The binder covers a broad surface of the ribosomal silencing factor RsfS from Acidobacteriota, where a sheet and the neighbouring helices present aromatic and aliphatic side chains bordered by charged ones.

Target sequence: MTQAQTLQAQGAATTHDPEGTDHSEDRVRAAAAAALDRKAQDLRVLELTEVSDFTDFFVICNGANARQVSSIAEAVERRLRADGARPLHLEGAGRGQWVLLDYGDVVVHVFDAERRELYRLERLWSDAPDRTAELAPD

The starting design is a three-helix minibinder of 91 residues: MYKEIYKETKEETEAFRKAFGLDDPADEDILESIYIQLAPIIRVKFRIKEVAEENDPDDKHLLEKLIERLEKKIDAFIEYLEEKLEEKRKQ

Predicted starting complex, target first:
């Protein structure tokens, strides 16, 4: 089994093996639970890509205001750091309108409610399998 | 790869800014929405490239499915963009 794409793979040890999806699902469960613990609203989990040994997941949710958006994002980051994961890309931290945390196989979007409706991200991906009931049970 | 996804997304968003004259502060929500929608589309493009470079014959069906998905998302993005540009023209 090849480590991710050799020269362009992030140093996050993305792997292509039959068990890689299980690790990603566990990371989704952890991120979603942390977000819900901070009262994230309308949380959704979508499968973005499907390849033989891994899947990219989107976790999309909103907070009621900028402070809650930041609180949710911080809780997710802290929770995944406890498992040894750090974001490979981060956008919007500290502004409270939209925060993106990209862990490679899991991308977390936290919006305020106005921007979630305006940007329509999950509507664009409405044909993506929705795994919310399985991976983010309340 | 992930740095390249966001670099390319930023470059493409700037190209849209220039092409459609989105230079007003009020246009920043449109540009942010372009960025947010393009990033996952560009991610799918990089996944297709990664799968194709591994050249695993068992992935041929999956590769075809990903390419079809990319085409559909580009079409949906174009419709979204046309809607937002039409809204701007009416302002």
């Amino acid at each position: 089994m090849t480590q991710a794409q050799t020269l362009q793979a992030q140093g996050a040890a993305t792997t292509h093996d039959p068990e890689g999806t299980d690790h990603s699902e566990d990371r989704v469960r952890a991120a979603a639970a942390a977000a819900l613990d901070r009262k994230a609203q309308d949380l959704r989990v979508l499968e973005l890509t499907e390849v033989s040994d891994f899947t990219d997941f989107f976790v999309i949710c909103n907070g009621a205001n900028a402070r809650q958006v930041s609180s949710i994002a911080e809780a997710v980051e802290r929770r995944l750091r406890a498992d040894g994961a750090r974001p490979l890309h981060l956008e919007g931290a500290g502004r409270g309108q939209w925060v993106l945390l990209d862990y490679g196989d899991v991308v977390v979007h936290v919006f305020d409610a106005e921007r979630r409706e305006l940007y329509r991200l999950e509507r664009l991906w409405s044909d993506a399998p929705d795994r919310t009931a399985e991976l983010a049970p309340d | 790869m992930y740095k390249e996804i966001y670099k390319e997304t930023k470059e493409e968003t700037e190209a849209f800014r220039k092409a459609f004259g989105l230079d007003d502060p009020a246009d920043e929500d449109i540009l942010e929405s372009i960025y947010i929608q393009l990033a996952p589309i560009i991610r799918v493009k990089f996944r297709i490239k990664e799968v194709a470079e591994e050249n695993d014959p068992d992935d041929k069906h999956l590769l075809e499915k990903l390419i079809e998905r990319l085409e559909k998302k580009i079409d949906a993005f174009i419709e979204y963009l046309e809607e937002k540009l039409e809204e701007k023209r009416k302002q």

All structures and binding effects described here come from computation, not experiment.

The binder's helix 2 runs across target Trp98, Phe111, Tyr119 and Trp125, with helices 1 and 3 on its flanks. Mutations always refer to the binder.

## Round 1: Position 54

Glu54, a helix 2 residue grazing target His16, changes to Gln. Predicted binding is essentially unchanged, so the starting design remains the current lead. Gln54 finds no lasting partner, suggesting that this charge matters little.

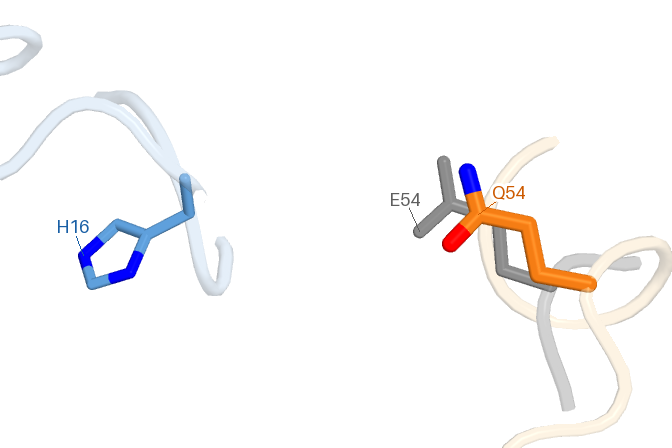
Glu54 to Gln near target His16, with the old side chain gray, the new one orange and target residues blue. The close-ups each come from a single predicted structure, whose polar contacts are dashed; the text follows the consensus of the predictions, so the two can differ.

## Round 2: Position 76

In helix 3, Ala76 to Leu enlarges a residue that only just reaches target Leu124. The modelled interaction gets stronger, and the mutation is kept. Binder Leu76 and Ile41 both now rest against that leucine, probably sealing a hydrophobic gap, although binder Glu32 loses its salt bridge to target Arg115.

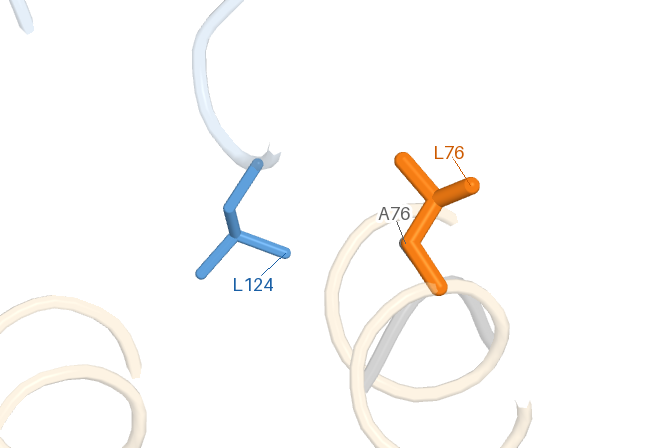
Ala76 to Leu beside target Leu124.

## Round 3: Positions 33, 43 and 50

Ser33 to Gly, Arg43 to Met and Glu50 to Arg all alter helix 2. Ser33 lies against target Tyr119, Arg43 bridges target Asp56 and Asp102, and Glu50 has no steady partner. The set is predicted to weaken binding greatly. The binder shifts, with Met43 touching target Ser52 and Arg50 pairing with target Asp53. Lost salt bridges and a helix-loosening glycine could both contribute.

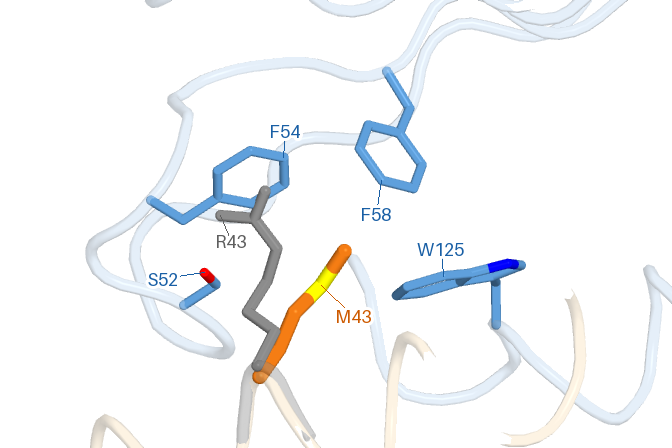
Arg43 to Met, with the old binder laid onto the new pose, among target Ser52, Phe54, Phe58 and Trp125.

## Round 4: Position 69

Arg69 to Leu replaces a helix 3 residue that contacts target Trp125, pairs with target Asp127 and hydrogen-bonds to the target's Leu48 backbone. The modelled interaction gets weaker. Leucine keeps only the tryptophan contact, so arginine's polar tip seems useful here.

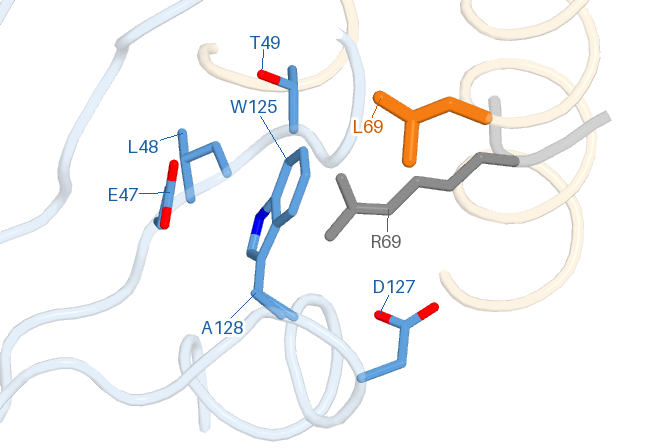
Arg69 to Leu near target Leu48, Trp125 and Asp127.

## Round 5: Position 2

Tyr2, lying against target Leu88 and Gly104 at the start of helix 1, becomes Leu. Predicted binding holds level, and the current lead stands. Leucine retains both contacts and adds target Asp102, so the ring appears dispensable.

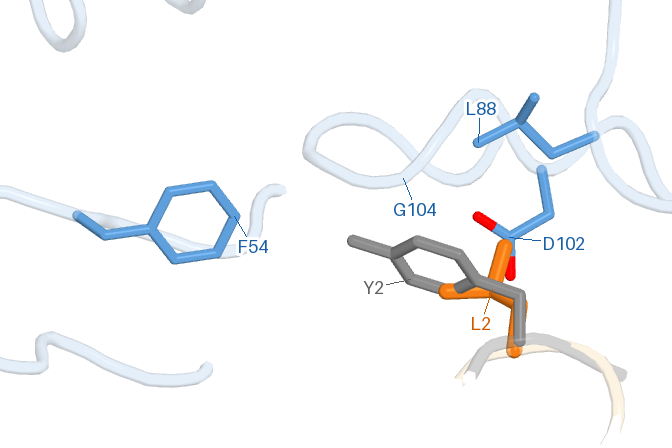
Tyr2 to Leu near target Leu88, Asp102 and Gly104.

## Round 6: Positions 5, 36 and 56

This round combines Ile5 to Leu, Ile36 to Val and, in a loop, Asp56 to Lys. Only Ile36 engages the target, at its Trp98, Phe111, Tyr119 and Leu121. Together they are predicted to strengthen binding, and all are carried forward. Val36 keeps the same neighbours and the other two stay off the interface, leaving the gain unexplained by contacts.

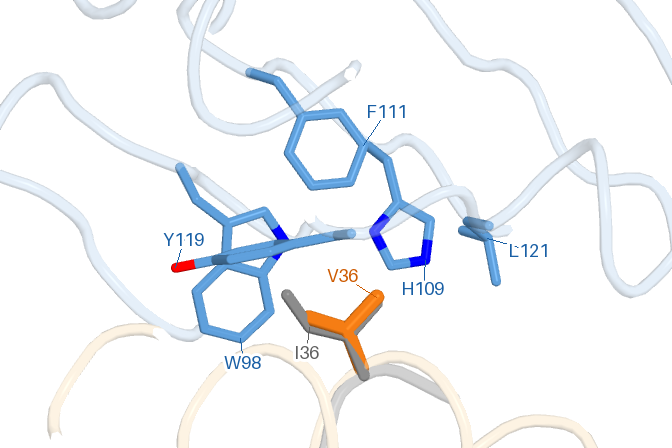
Ile36 to Val among target Trp98, Phe111, Tyr119 and Leu121.

## Round 7: Positions 2, 47 and 72

The mutations are Tyr2 to Arg, Arg47 to Leu and Lys72 to Ser. Tyr2 touches target Leu88 and Gly104, Arg47 pairs with target Asp56 beside target Phe54, and Lys72 brushes target Asp127. Modelled binding weakens. Arg2 gains a salt bridge to target Asp102, but Leu47 holds only the phenylalanine; its lost charge pairing may outweigh that gain.

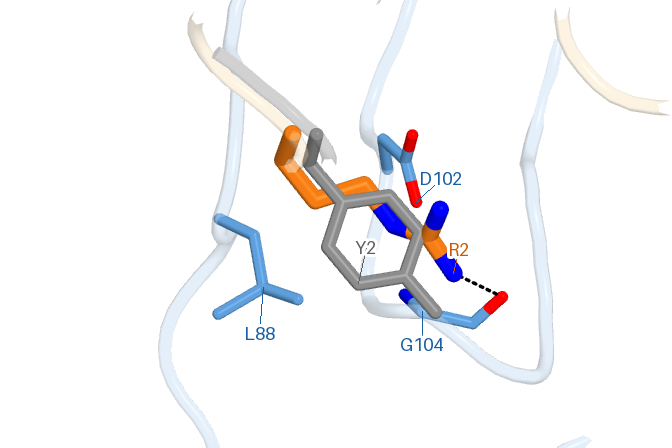
Tyr2 to Arg beside target Leu88, Asp102 and Gly104.

## Round 8: Position 83

Glu83 to Gln neutralizes the helix 3 residue paired with target Arg120. Predicted binding weakens sharply. The variant cannot be placed reliably, so its contacts are unknown, and losing the salt bridge is only a plausible cause.

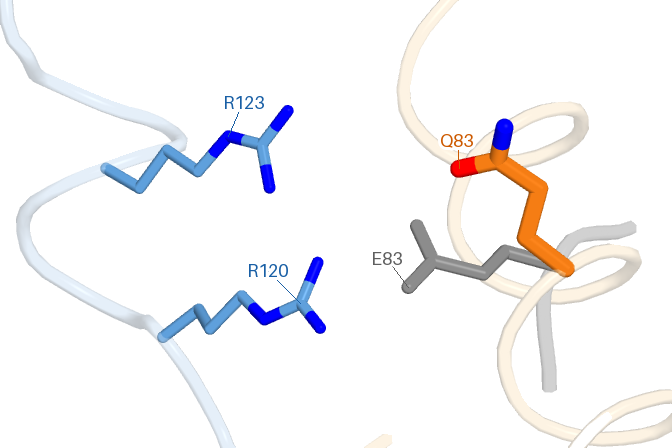
Glu83 to Gln, laid onto the earlier design's pose, near target Arg120 and Arg123.

## Round 9: Position 33

Ser33, tucked against target Tyr119, becomes Lys. The modelled interaction gets much weaker. The binder sits differently, with no lasting contact from Lys33. Presumably a long, charged side chain does not fit where serine did.

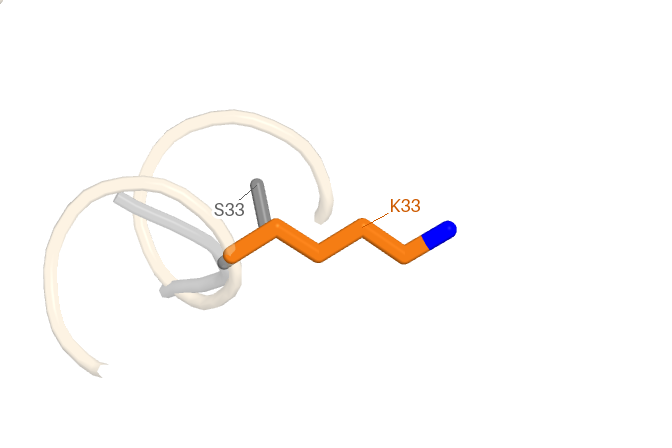
Ser33 to Lys, with the old binder laid onto the new pose and no target residue near enough to draw.

## Round 10: Positions 72, 76 and 83

Helix 3 takes Lys72 to Phe, Leu76 to Val and Glu83 to Tyr, at positions meeting target Asp127, Leu124 and Arg120, respectively. The combination is predicted to weaken binding substantially. Phe72 leans on the aspartate and Val76 on target Arg123 and Leu124, but Tyr83 has no partner. The missing salt bridge may be responsible, along with lost hydrogen bonds from binder Gln37 and Tyr80 to the target backbone.

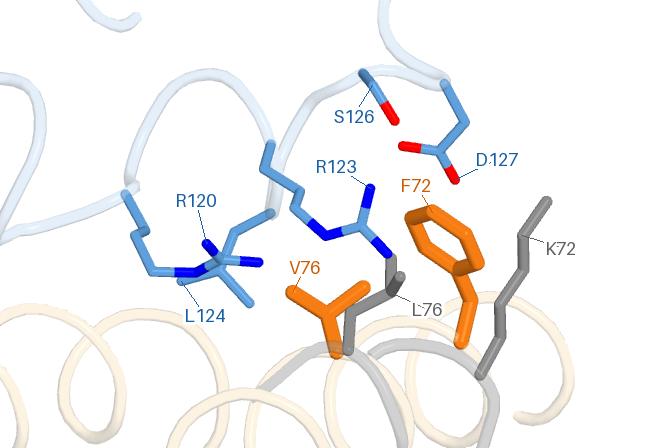
Leu76 to Val and Lys72 to Phe near target Arg123, Leu124 and Asp127.

## Round 11: Positions 28, 50 and 68

Glu28 to Phe and Glu50 to Arg in helix 2, with Glu68 to Lys in helix 3, replace glutamates lacking steady target contacts. The modelled interaction gets stronger, making this the current lead. Only Phe28 gains a partner, target Arg95. An aromatic ring suits arginine, and shedding negative charge may help near the target's acidic residues, but these contributions cannot be separated.

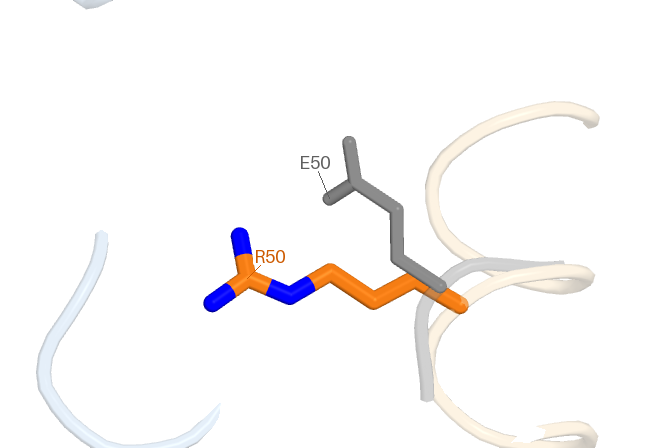
Glu50 to Arg, with no target residue close enough to show.

## Round 12: Positions 32, 47 and 76

Here Glu32 to Tyr joins Arg47 to Ile and Leu76 to Trp. Glu32 pairs with target Arg95 and hydrogen-bonds to target Tyr119, Arg47 pairs with target Asp56, and Leu76 covers target Leu124. Predicted binding becomes far weaker. The binder shifts; Tyr32 and Trp76 still make contact, while Ile47 hardly reaches the surface. Losing both salt bridges is a likely cause.

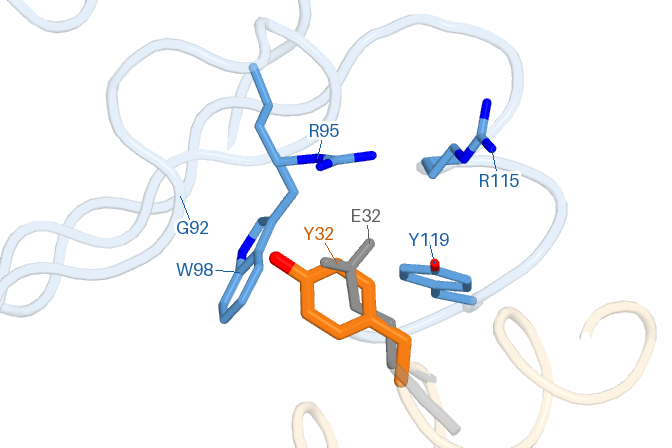
Glu32 to Tyr among target Arg95, Trp98, Arg115 and Tyr119.

## Round 13: Position 6

Tyr6 to Phe removes a hydroxyl bonded to target Asp102, from a helix 1 ring seated on target His89 and Leu100. This is predicted to weaken binding severely. Phe6 loses those contacts and merely skims target Glu91, suggesting that the hydrogen bond holds the ring in place.

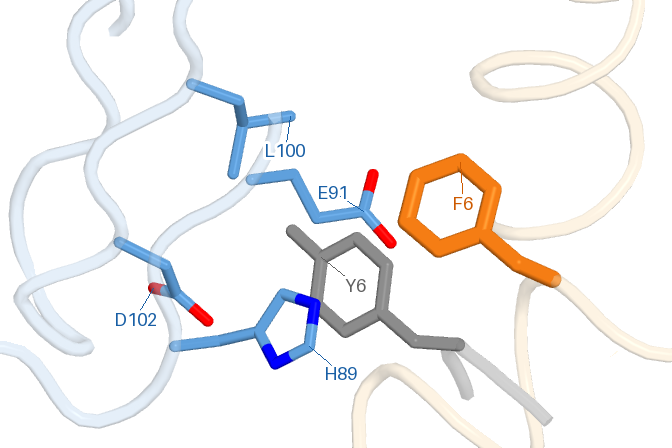
Tyr6 to Phe near target His89, Glu91, Leu100 and Asp102.

## Round 14: Positions 3, 72 and 84

Three lysines change: Lys3 to Glu, Lys72 to Arg and Lys84 to Gln. In the current lead only Lys84 reaches the target, brushing its Leu118. The modelled interaction stays about the same, and none is retained. The replacements make no steady contacts, consistent with peripheral positions.

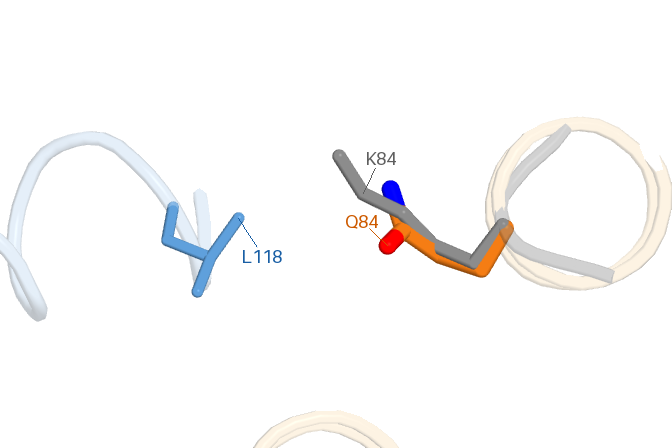
Lys84 to Gln near target Leu118.

## Round 15: Position 43

Arg43 to Met now comes alone, replacing the residue that bridges target Asp56 and Asp102 and bonds to the target's Gly104 backbone. Modelled binding weakens greatly. Methionine settles against target Ser52 and Thr55 instead. This acidic site evidently favors a positive hydrogen-bond donor, and the mutation could by itself account for round 3.

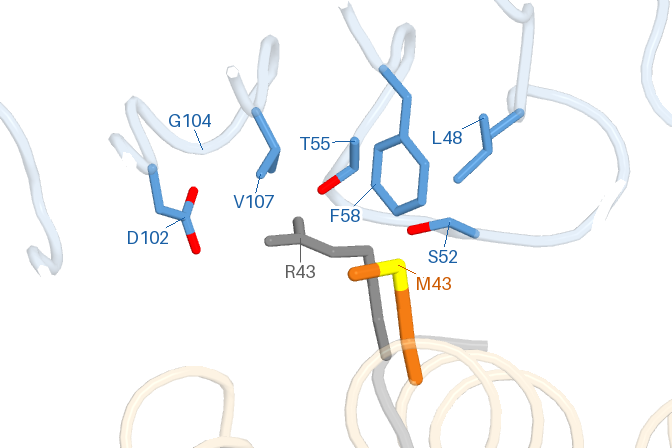
Arg43 to Met among target Ser52, Thr55, Asp102 and Gly104.

## Round 16: Positions 32, 47 and 51

Glu32 to Asp, Arg47 to Ile and Val51 to Glu alter the partners of target Arg95, Asp56 and the target's own Val51, respectively. The modelled interaction is much weaker. Both salt bridges disappear, with Asp32 touching only target Tyr119. Glu51 keeps its neighbour but approaches target Asp53, probably adding repulsion.

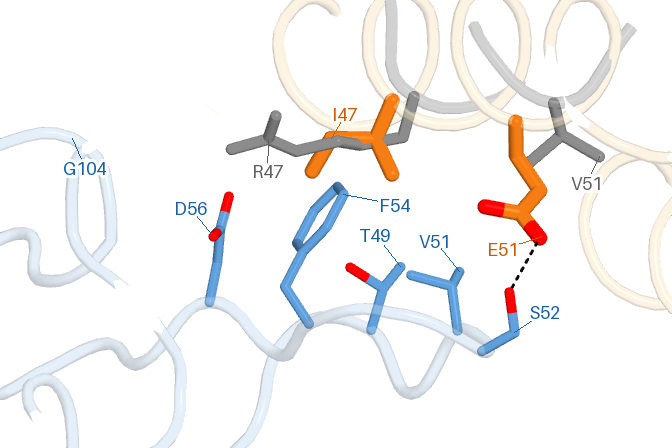
Arg47 to Ile and Val51 to Glu near target Thr49, Val51, Phe54 and Asp56.

## Round 17: Positions 28, 36 and 66

Phe28 to Tyr, Val36 to Ala and Leu66 to Met come together. Phe28 lies on target Arg95, Val36 occupies the aromatic patch, and Leu66 grazes target Thr49 and Val51. They are predicted to weaken binding by a wide margin. Tyr28 keeps its contact and Met66 stays marginal, but Ala36 loses target Phe111 and Leu121, making an underfilled patch the likeliest explanation.

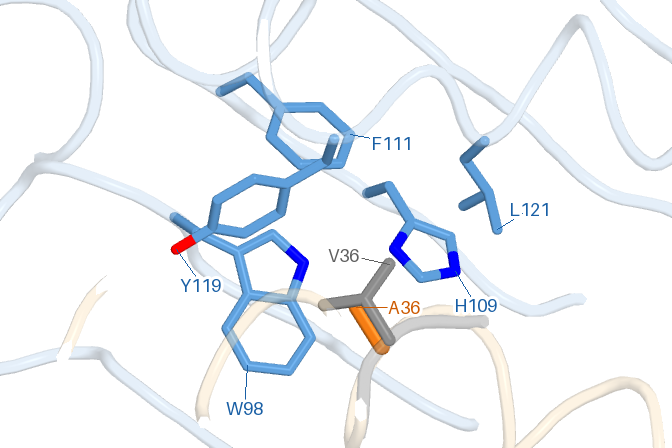
Val36 to Ala among target Trp98, Phe111, Tyr119 and Leu121.

## What the predictions favor

The best design comes from round 11 and is predicted to bind far more strongly than the start. It carries Ile5 to Leu, Glu28 to Phe, Ile36 to Val, Glu50 to Arg, Asp56 to Lys, Glu68 to Lys and Ala76 to Leu.

Its sequence: MYKELYKETKEETEAFRKAFGLDDPADFDILESIYVQLAPIIRVKFRIKRVAEENKPDDKHLLEKLIKRLEKKIDLFIEYLEEKLEEKRKQ

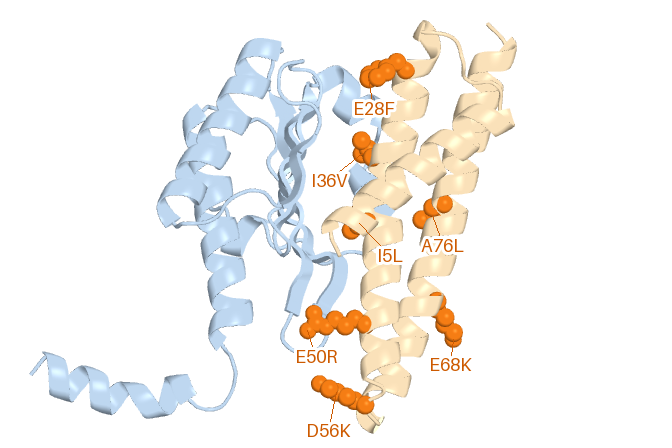
The final complex, with the target pale blue, the binder pale orange and side chains that differ from the start as orange spheres.

The predictions favor a well-filled hydrophobic centre: valine or isoleucine at binder position 36 against the target's aromatic patch, and leucine at 76 against target Leu124. Phenylalanine at 28 may help over target Arg95, though it was never tried alone.

Around that centre, they favor specific polar partners. Single mutations support binder Arg43 between target Asp56 and Asp102, Tyr6 bonded to target Asp102, and Arg69 beside target Trp125 and Asp127. Binder Glu83 is also preferred, although its salt bridge to target Arg120 is not evident in the final model. Combined mutations suggest keeping binder Glu32 and Arg47 opposite target Arg95 and Asp56.

The changes to avoid, on these predictions, are stripping those polar groups, putting lysine in place of the small binder Ser33, and probably shrinking position 36 to alanine or placing an acid at 51.